A nanobody against DNA damage-inducible protein I

An aspartate on a helix near the end of DNA damage-inducible protein I, the target, sets a negative charge among largely nonpolar neighbours, and the starting nanobody meets it with hydrogen bonds and a salt bridge. All structures and binding effects described here are computed, not measured.

Target sequence: MFVELIYDKRNFAGLPGARETILNELTKRMQRIFPEAEVRVKPMMTLPAINTDASKHEKELISRTVQEMFEEADMWLTEE

Starting nanobody: QVQLQESGGGLVQAGGSLRLSCAASGFTVSGKTMGWYRQAPGKEREFVAWIFGPGGTSYADSVKGRFTISRDNAKNTVYLQMNSLKPEDTAVYYCARIRVTLYGLIPYWGQGTQVTVSS

This is the structural model for those sequences.
Amino acid sequence: MFVELIYDKRNFAGLPGARETILNELTKRMQRIFPEAEVRVKPMMTLPAINTDASKHEKELISRTVQEMFEEADMWLTEE
Amino acid sequence: QVQLQESGGGLVQAGGSLRLSCAASGFTVSGKTMGWYRQAPGKEREFVAWIFGPGGTSYADSVKGRFTISRDNAKNTVYLQMNSLKPEDTAVYYCARIRVTLYGLIPYWGQGTQVTVSS
């Protein structure tokens, strides 16, 4: 299983190291529910998206996990 | 009602220091991502410093080693200590509550305070 989060890099222009910070937190959260998941983060100039080979039900769980992650951003955003 | 009120701006000679304050009302600054931005005439507003919920900080390269962001939870206030000021630091300084979402940064801005650094 792979999970790739695409995010619009223009939305994070004020946050140095955003890619690495997001990748670290997403990896922690994904591995709690899918221990074997390969997690990728891809900054682009496009609308956010989740690319995955997961089933429809699994993708719904992934999407909720990403939503919860960003609702809690104050908790995991740190320097670098 | 969420409000951010900056103070502490003014005129200072190059090499001098100022401390900006940002008093928050309508929410608590503890555990929140807060920041300072600045805007010089004719330029876009630019990032200066963030303080994150857990207490870590991030700075623009142009101010690293000279500016320090901090927070006093008892006073519900965020500070920007500015040392070794340069004429290039002249700008309106804005305090902000920064919500980070998958769809972008959602800032809530203060009113701004003018900082003028004379040579």

Numbering runs sequentially along each chain and follows no antibody scheme. The aspartate is Asp74, and its binder partners are Thr33 in the first binding loop, CDR1, and Arg97 in CDR3. The binder's CDR2 lies against target Leu15 and the stretch from Met75 to Glu79, while CDR3 extends to target Leu5, Pro48 and Phe70.

Round 1. With leucine in place of Pro54 and methionine in place of Leu102, the binder is predicted to outperform the starting design. In CDR2, proline touches target Met75, whereas the longer leucine also reaches Trp76. In CDR3, methionine keeps target Pro48 and Phe70 but gives up Leu5. Broader nonpolar contact at position 54 may explain the gain, though neither substitution is tested alone. Both are carried forward.

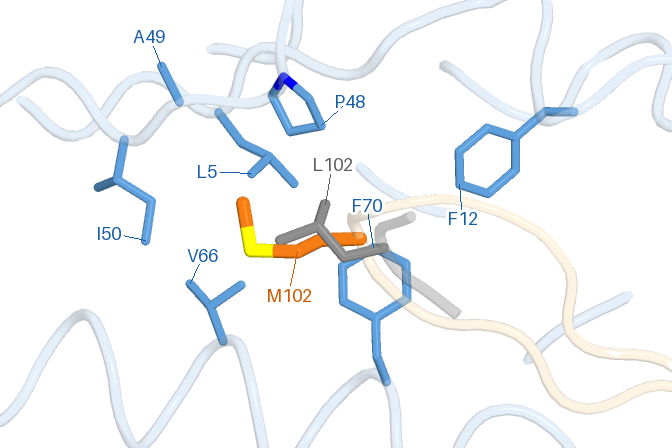
Methionine (orange, new) in place of Leu102 (gray, old), with target residues including Leu5, Pro48 and Phe70 in blue. Dashes in these pictures mark polar contacts in a single prediction; the text counts only contacts that most of the models share.

Round 2. With tyrosine in place of both Gly31 and Thr33, and asparagine in place of Gly53, modelled binding is far worse than for the best design so far. All three positions border target Asp74, to which Thr33 is hydrogen-bonded. The variant cannot be placed reliably on the target, perhaps because larger side chains crowd the aspartate, and it is dropped.

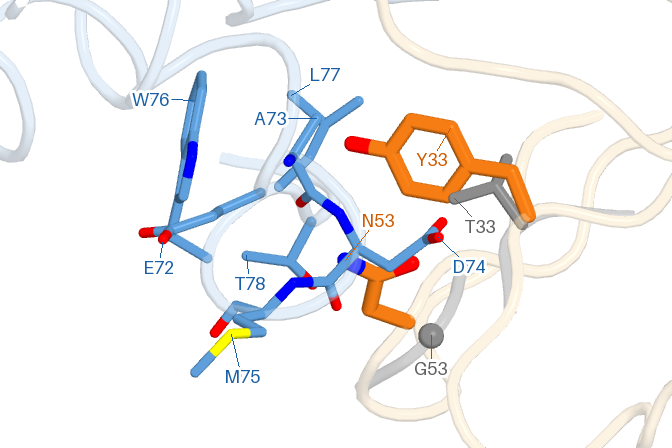
Tyrosine in place of Thr33 and asparagine in place of Gly53, laid onto the earlier pose near target Asp74 and Met75.

Round 3. Histidine goes in place of Gly31 and proline in place of Gly53, and predicted affinity falls sharply. Both glycines only graze target Asp74, yet no dependable binding mode emerges without them, even with Thr33 intact. Glycine allows close approach and unusual backbone angles, either of which may matter here. The glycines stay.

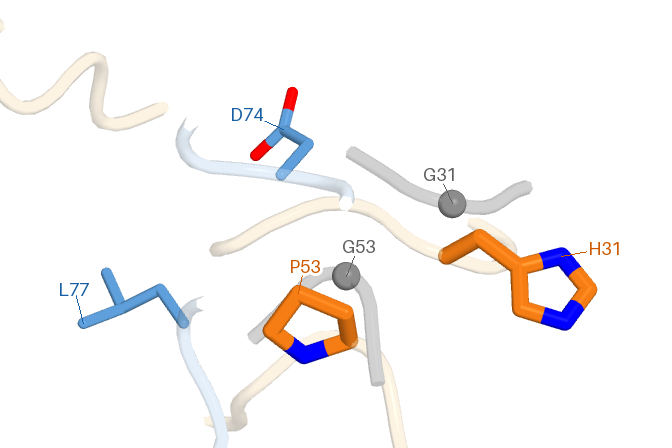
Proline in place of Gly53 and histidine in place of Gly31, with target Asp74 and Leu77.

Round 4. If serine is put in place of Thr57 and asparagine in place of Arg97, binding is expected to be poorer. Ser57 gains a backbone hydrogen bond to target Glu79. The short, neutral Asn97, however, loses the salt bridge to target Asp74, and binder Val100 parts from target Leu77. The losses plausibly outweigh the new bond, and neither substitution is kept.

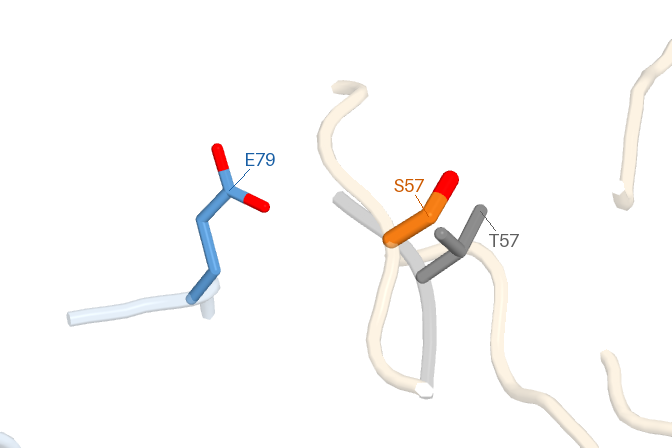
Serine in place of Thr57, beside target Glu79.

Round 5. Given tryptophan in place of Phe52 and lysine in place of Arg97, the binder is predicted to fall far short of the best design so far. Phe52 rests against target Leu15, Leu77, Thr78 and Glu79, and Arg97 pairs with target Asp74. The variant has no trustworthy pose and is set aside. Tryptophan may be too large, or lysine may supply the charge without arginine's hydrogen-bonding geometry.

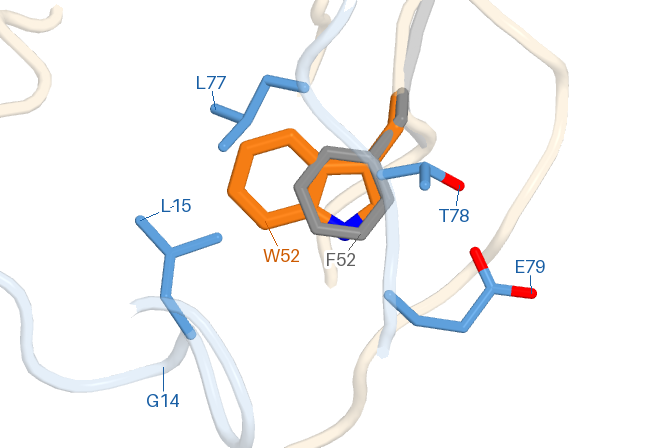
Tryptophan in place of Phe52, laid onto the earlier pose with target Leu15, Leu77, Thr78 and Glu79.

Round 6. With serine in place of Thr33, computed binding is better. Serine preserves the hydrogen bonding to target Asp74 while shedding a methyl group. Elsewhere, binder Met102 gains contact with target Leu5, Ile50 and Val66, although Val100 loses target Leu77. The smaller residue may let the nanobody settle so that CDR3 sits deeper. Ser33 is carried forward.

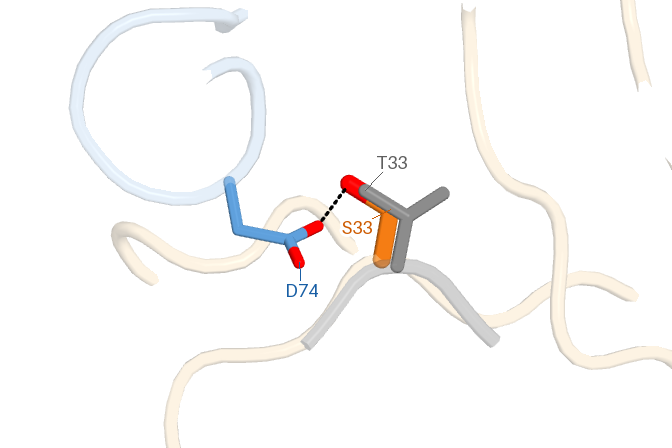
Serine in place of Thr33, beside target Asp74.

Round 7. Leucine goes in place of Phe52, tryptophan in place of Val100 and phenylalanine in place of Met102, and predicted affinity improves. Leu52 keeps the same target partners. Where Val100 meets target Phe70 and Ala73, Trp100 spans Phe12, Ala73 and Leu77. Phe102 occupies methionine's pocket, lined by target Leu5, Pro48, Ala49, Ile50, Val66 and Phe70, and adds Gln67. Binder Ser58 gains a hydrogen bond to the backbone of target Gly14, while Tyr103 and Leu105 lose theirs to target Asn11. Fuller coverage of nonpolar surface by the rings is a reasonable explanation, but the credit belongs to the set, and all three are kept.

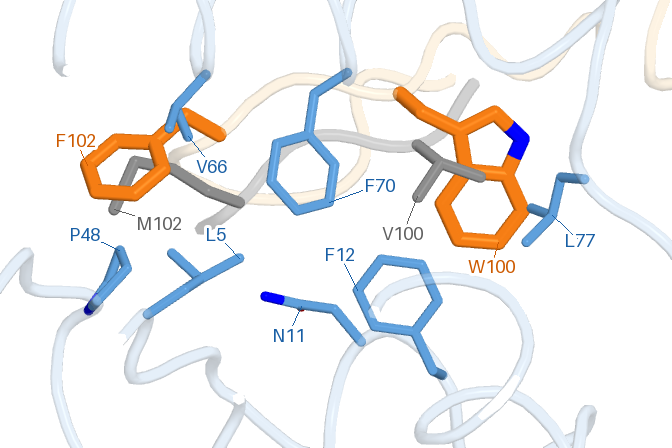
Phenylalanine in place of Met102 and tryptophan in place of Val100, among target Leu5, Phe12, Pro48, Val66, Phe70 and Leu77.

Round 8. If aspartate is put in place of both Gly31 and Ser33, and phenylalanine in place of Ile98, binding is expected to be much poorer. Ser33 hydrogen-bonds to target Asp74, and the other two positions skirt it. New carboxylates would probably repel that aspartate, and the ring may add crowding. No convincing complex results, and the variant is discarded.

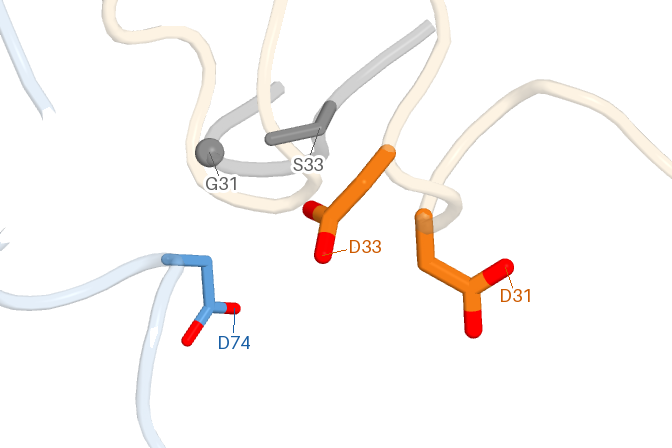
Aspartate in place of both Ser33 and Gly31, near target Asp74.

Round 9. With arginine in place of Gly53 and valine in place of Phe102, the binder is predicted to trail the best design so far by a wide margin. The pose shifts. Arg53 hydrogen-bonds to target Asp74 and the backbone of Glu71, but binder Ser33 loses its hold on the aspartate. Val102 touches only target Ser63, Val66 and Gln67, leaving most of the pocket. Either substitution could drive the shift, and neither is kept.

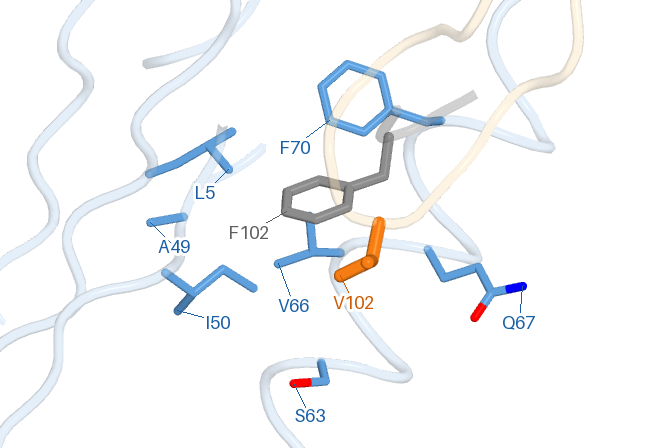
Valine in place of Phe102, with target Leu5, Ile50, Ser63, Val66, Gln67 and Phe70.

Round 10. With tryptophan in place of Leu52 and histidine in place of Arg97, modelled binding is far worse. The variant finds no reliable orientation and is rejected. Histidine, short and mostly neutral, is unlikely to reproduce the salt bridge to target Asp74, and tryptophan may overfill the space by target Leu15 and Leu77. As in round 5, the two effects cannot be separated.

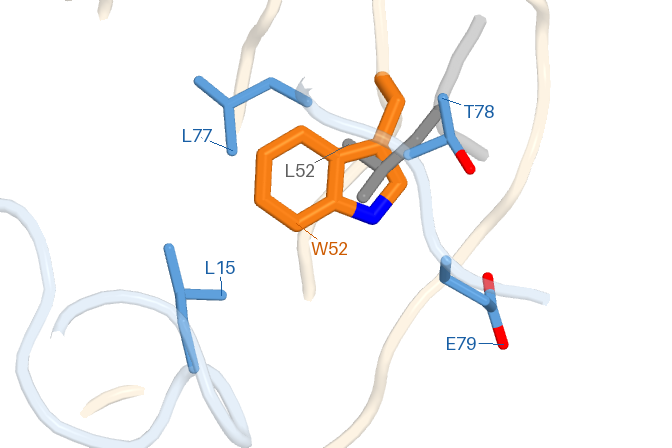
Tryptophan in place of Leu52, with target Leu15, Leu77, Thr78 and Glu79.

Round 11. Arginine goes in place of Ser30, and predicted affinity is about the same. Neither residue makes lasting contact with the target, so this CDR1 side chain probably faces solvent. Ser30 stays.

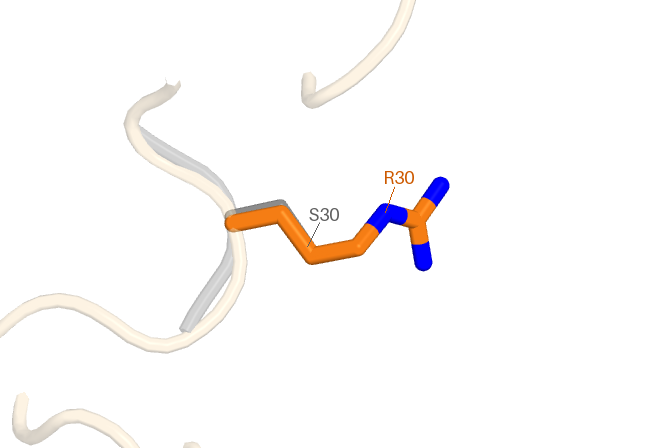
Arginine in place of Ser30, with no target residue near enough to draw.

Round 12. If threonine is put in place of the binder's Trp50, binding is expected to be much weaker. The broad indole covers target Phe12, Gly14 and Leu15, whereas threonine holds none of them, and framework Phe47 also loses target Gly14. This lone substitution suggests that covering the patch matters greatly. Trp50 is retained.

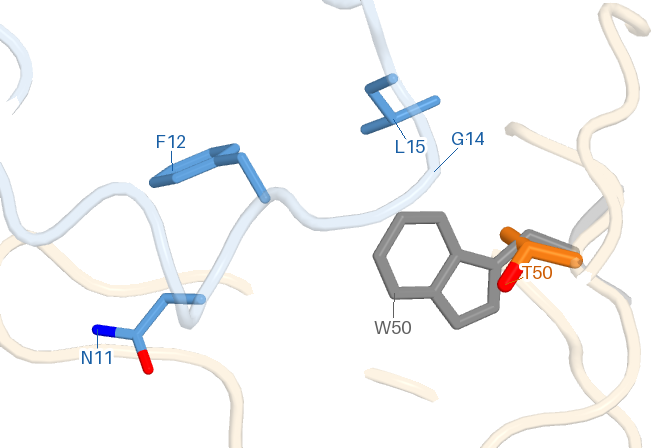
Threonine in place of Trp50, with target Asn11, Phe12, Gly14 and Leu15.

Round 13. Given methionine in place of Ile98 and lysine in place of Pro107, the binder is predicted to surpass the best design so far. Position 98 only brushes target Asp74 before and after, and position 107 has no steady partner, so the contacts do not explain the gain. Both CDR3 substitutions are carried forward.

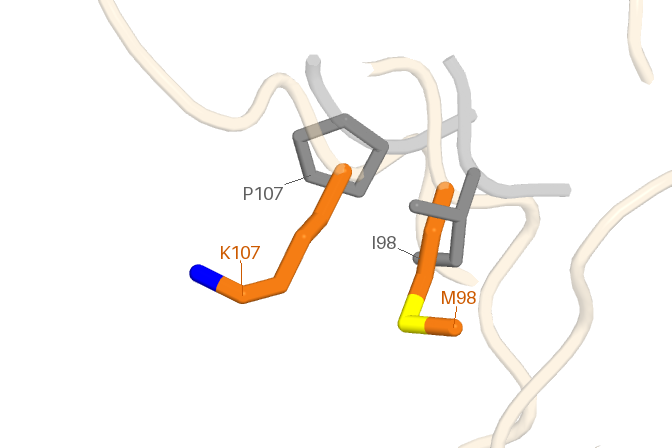
Methionine in place of Ile98 and lysine in place of Pro107, with no target residue near enough to draw.

Round 14. With threonine in place of Ser33, valine in place of Trp100 and leucine in place of Phe102, computed binding is far worse. The variant has no credible pose and is dropped. It gives up the ring in the pocket and the tryptophan, which by now also hydrogen-bonds to the backbone of target Asn11. All three incoming residues make contacts in the starting design, so their worth appears to depend on the rest of the binder.

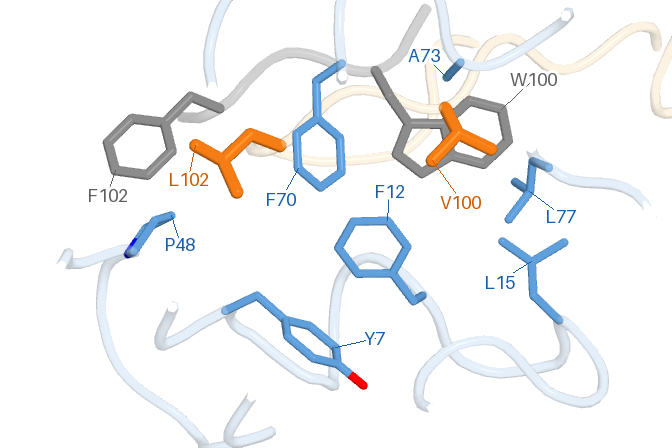
Leucine in place of Phe102 and valine in place of Trp100, with target Phe12, Pro48, Phe70, Ala73 and Leu77.

Round 15. Arginine goes in place of Lys32, and predicted affinity is roughly maintained. Both residues sit at the fringe of target Asp74. Binder Leu105 gains a backbone hydrogen bond to target Asn11, while Arg97 loses its salt bridge. These changes may offset each other, which cautions against treating that bridge as indispensable. Lys32 stays.

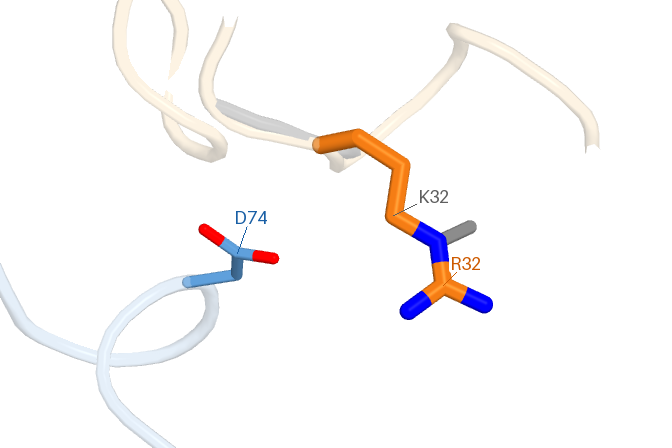
Arginine in place of Lys32, near target Asp74.

Round 16. If arginine is put in place of Leu52, binding is expected to be far poorer. Leucine lies against target Leu15, Thr78 and Glu79. Despite the nearby glutamate, the arginine variant cannot be positioned with confidence, which suggests that this spot suits a moderately sized nonpolar group better than a long charged one. Leu52 remains.

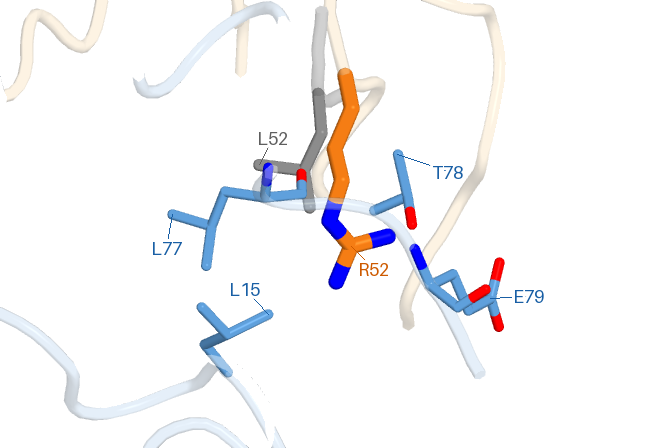
Arginine in place of Leu52, with target Leu15, Leu77, Thr78 and Glu79.

Round 17. With arginine in place of Thr101, the binder is predicted to do much worse than the best design so far. Threonine scarcely meets target Phe70 and Glu71. Arginine leans on that glutamate without forming a salt bridge, and binder Leu52 loses target Glu79. These modest changes hardly account for so large a loss. Thr101 stays.

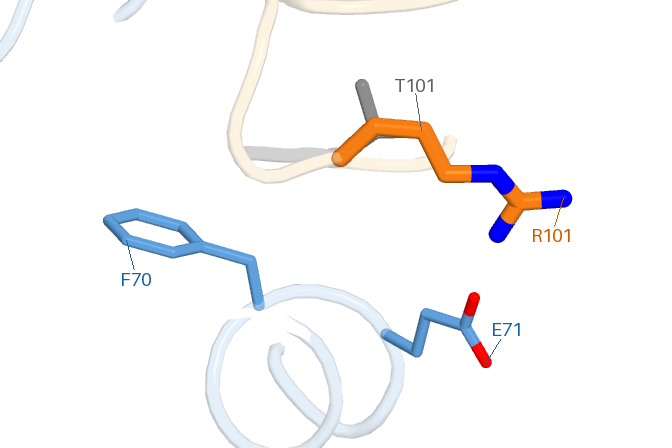
Arginine in place of Thr101, beside target Phe70 and Glu71.

Round 18. With arginine in place of Gly31 and methionine in place of Thr101, modelled binding is much worse. Arg31, like glycine, only skims target Asp74. Met101 rests on target Glu71, while the adjacent Phe102 loses target Gln67. A long side chain at 101 may disturb the seating of CDR3, although Arg31 could also contribute. Neither is kept.

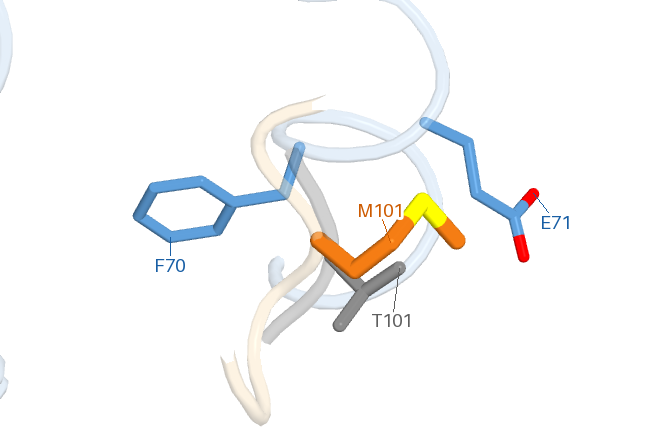
Methionine in place of Thr101, beside target Phe70 and Glu71.

Round 19. Tyrosine goes in place of both Ser58 and Thr101, with lysine in place of Arg99, and predicted affinity drops steeply. Beforehand, Ser58 hydrogen-bonds to the backbone of target Gly14, and Arg99 forms a salt bridge with target Glu71. Afterwards, no pose is secure. Added bulk or an altered ion pair could be responsible, and the variant is set aside.

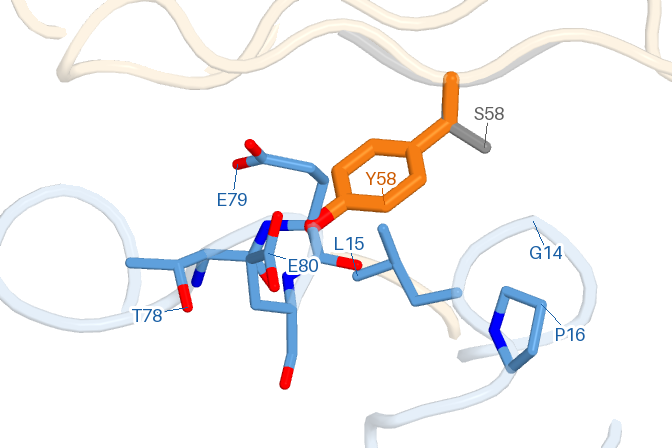
Tyrosine in place of Ser58, laid onto the earlier pose near target Gly14, Leu15, Pro16 and Glu79.

The best design overall is that of round 13, which has a confidently modelled interface and is predicted to bind far better than the start. Its substitutions give it Ser33, Leu52, Leu54, Met98, Trp100, Phe102 and Lys107.

Final nanobody: QVQLQESGGGLVQAGGSLRLSCAASGFTVSGKSMGWYRQAPGKEREFVAWILGLGGTSYADSVKGRFTISRDNAKNTVYLQMNSLKPEDTAVYYCARMRWTFYGLIKYWGQGTQVTVSS

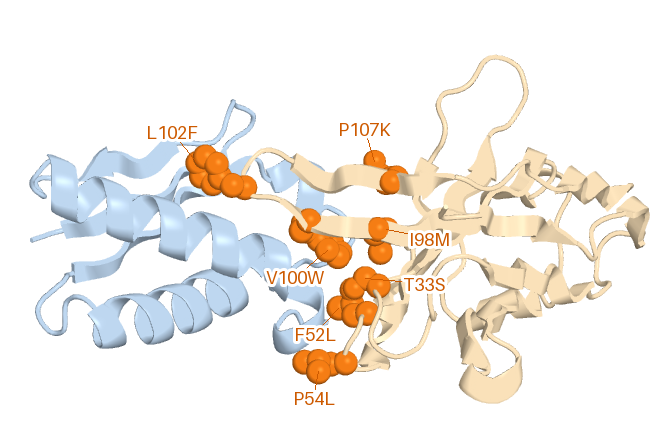
The final complex, with the target pale blue, the binder pale orange and side chains that differ from the start as orange spheres.

The predictions favor a compact polar setting for target Asp74: a small hydroxyl side chain at binder position 33, with serine ahead of threonine, and arginine at 97. Every variant that replaces Gly31, Gly53 or Arg97 fares worse, although none of these is changed alone. Binder Ser58 and Arg99 add polar links to target Gly14 and Glu71.

Around this centre, the predictions favor nonpolar side chains matched to the space. In the binder, that means tryptophan at 50 over target Phe12 and Leu15, tryptophan at 100 against target Ala73 and Leu77, phenylalanine at 102 in the pocket by target Phe70, and leucines at 52 and 54 along the end of the target chain. They disfavor bulk or negative charge near target Asp74, a small residue at binder position 50, arginine at 52 and long side chains at 101. On the weaker evidence of combined substitutions, tryptophan at 52 and smaller residues at 100 and 102 are also best avoided.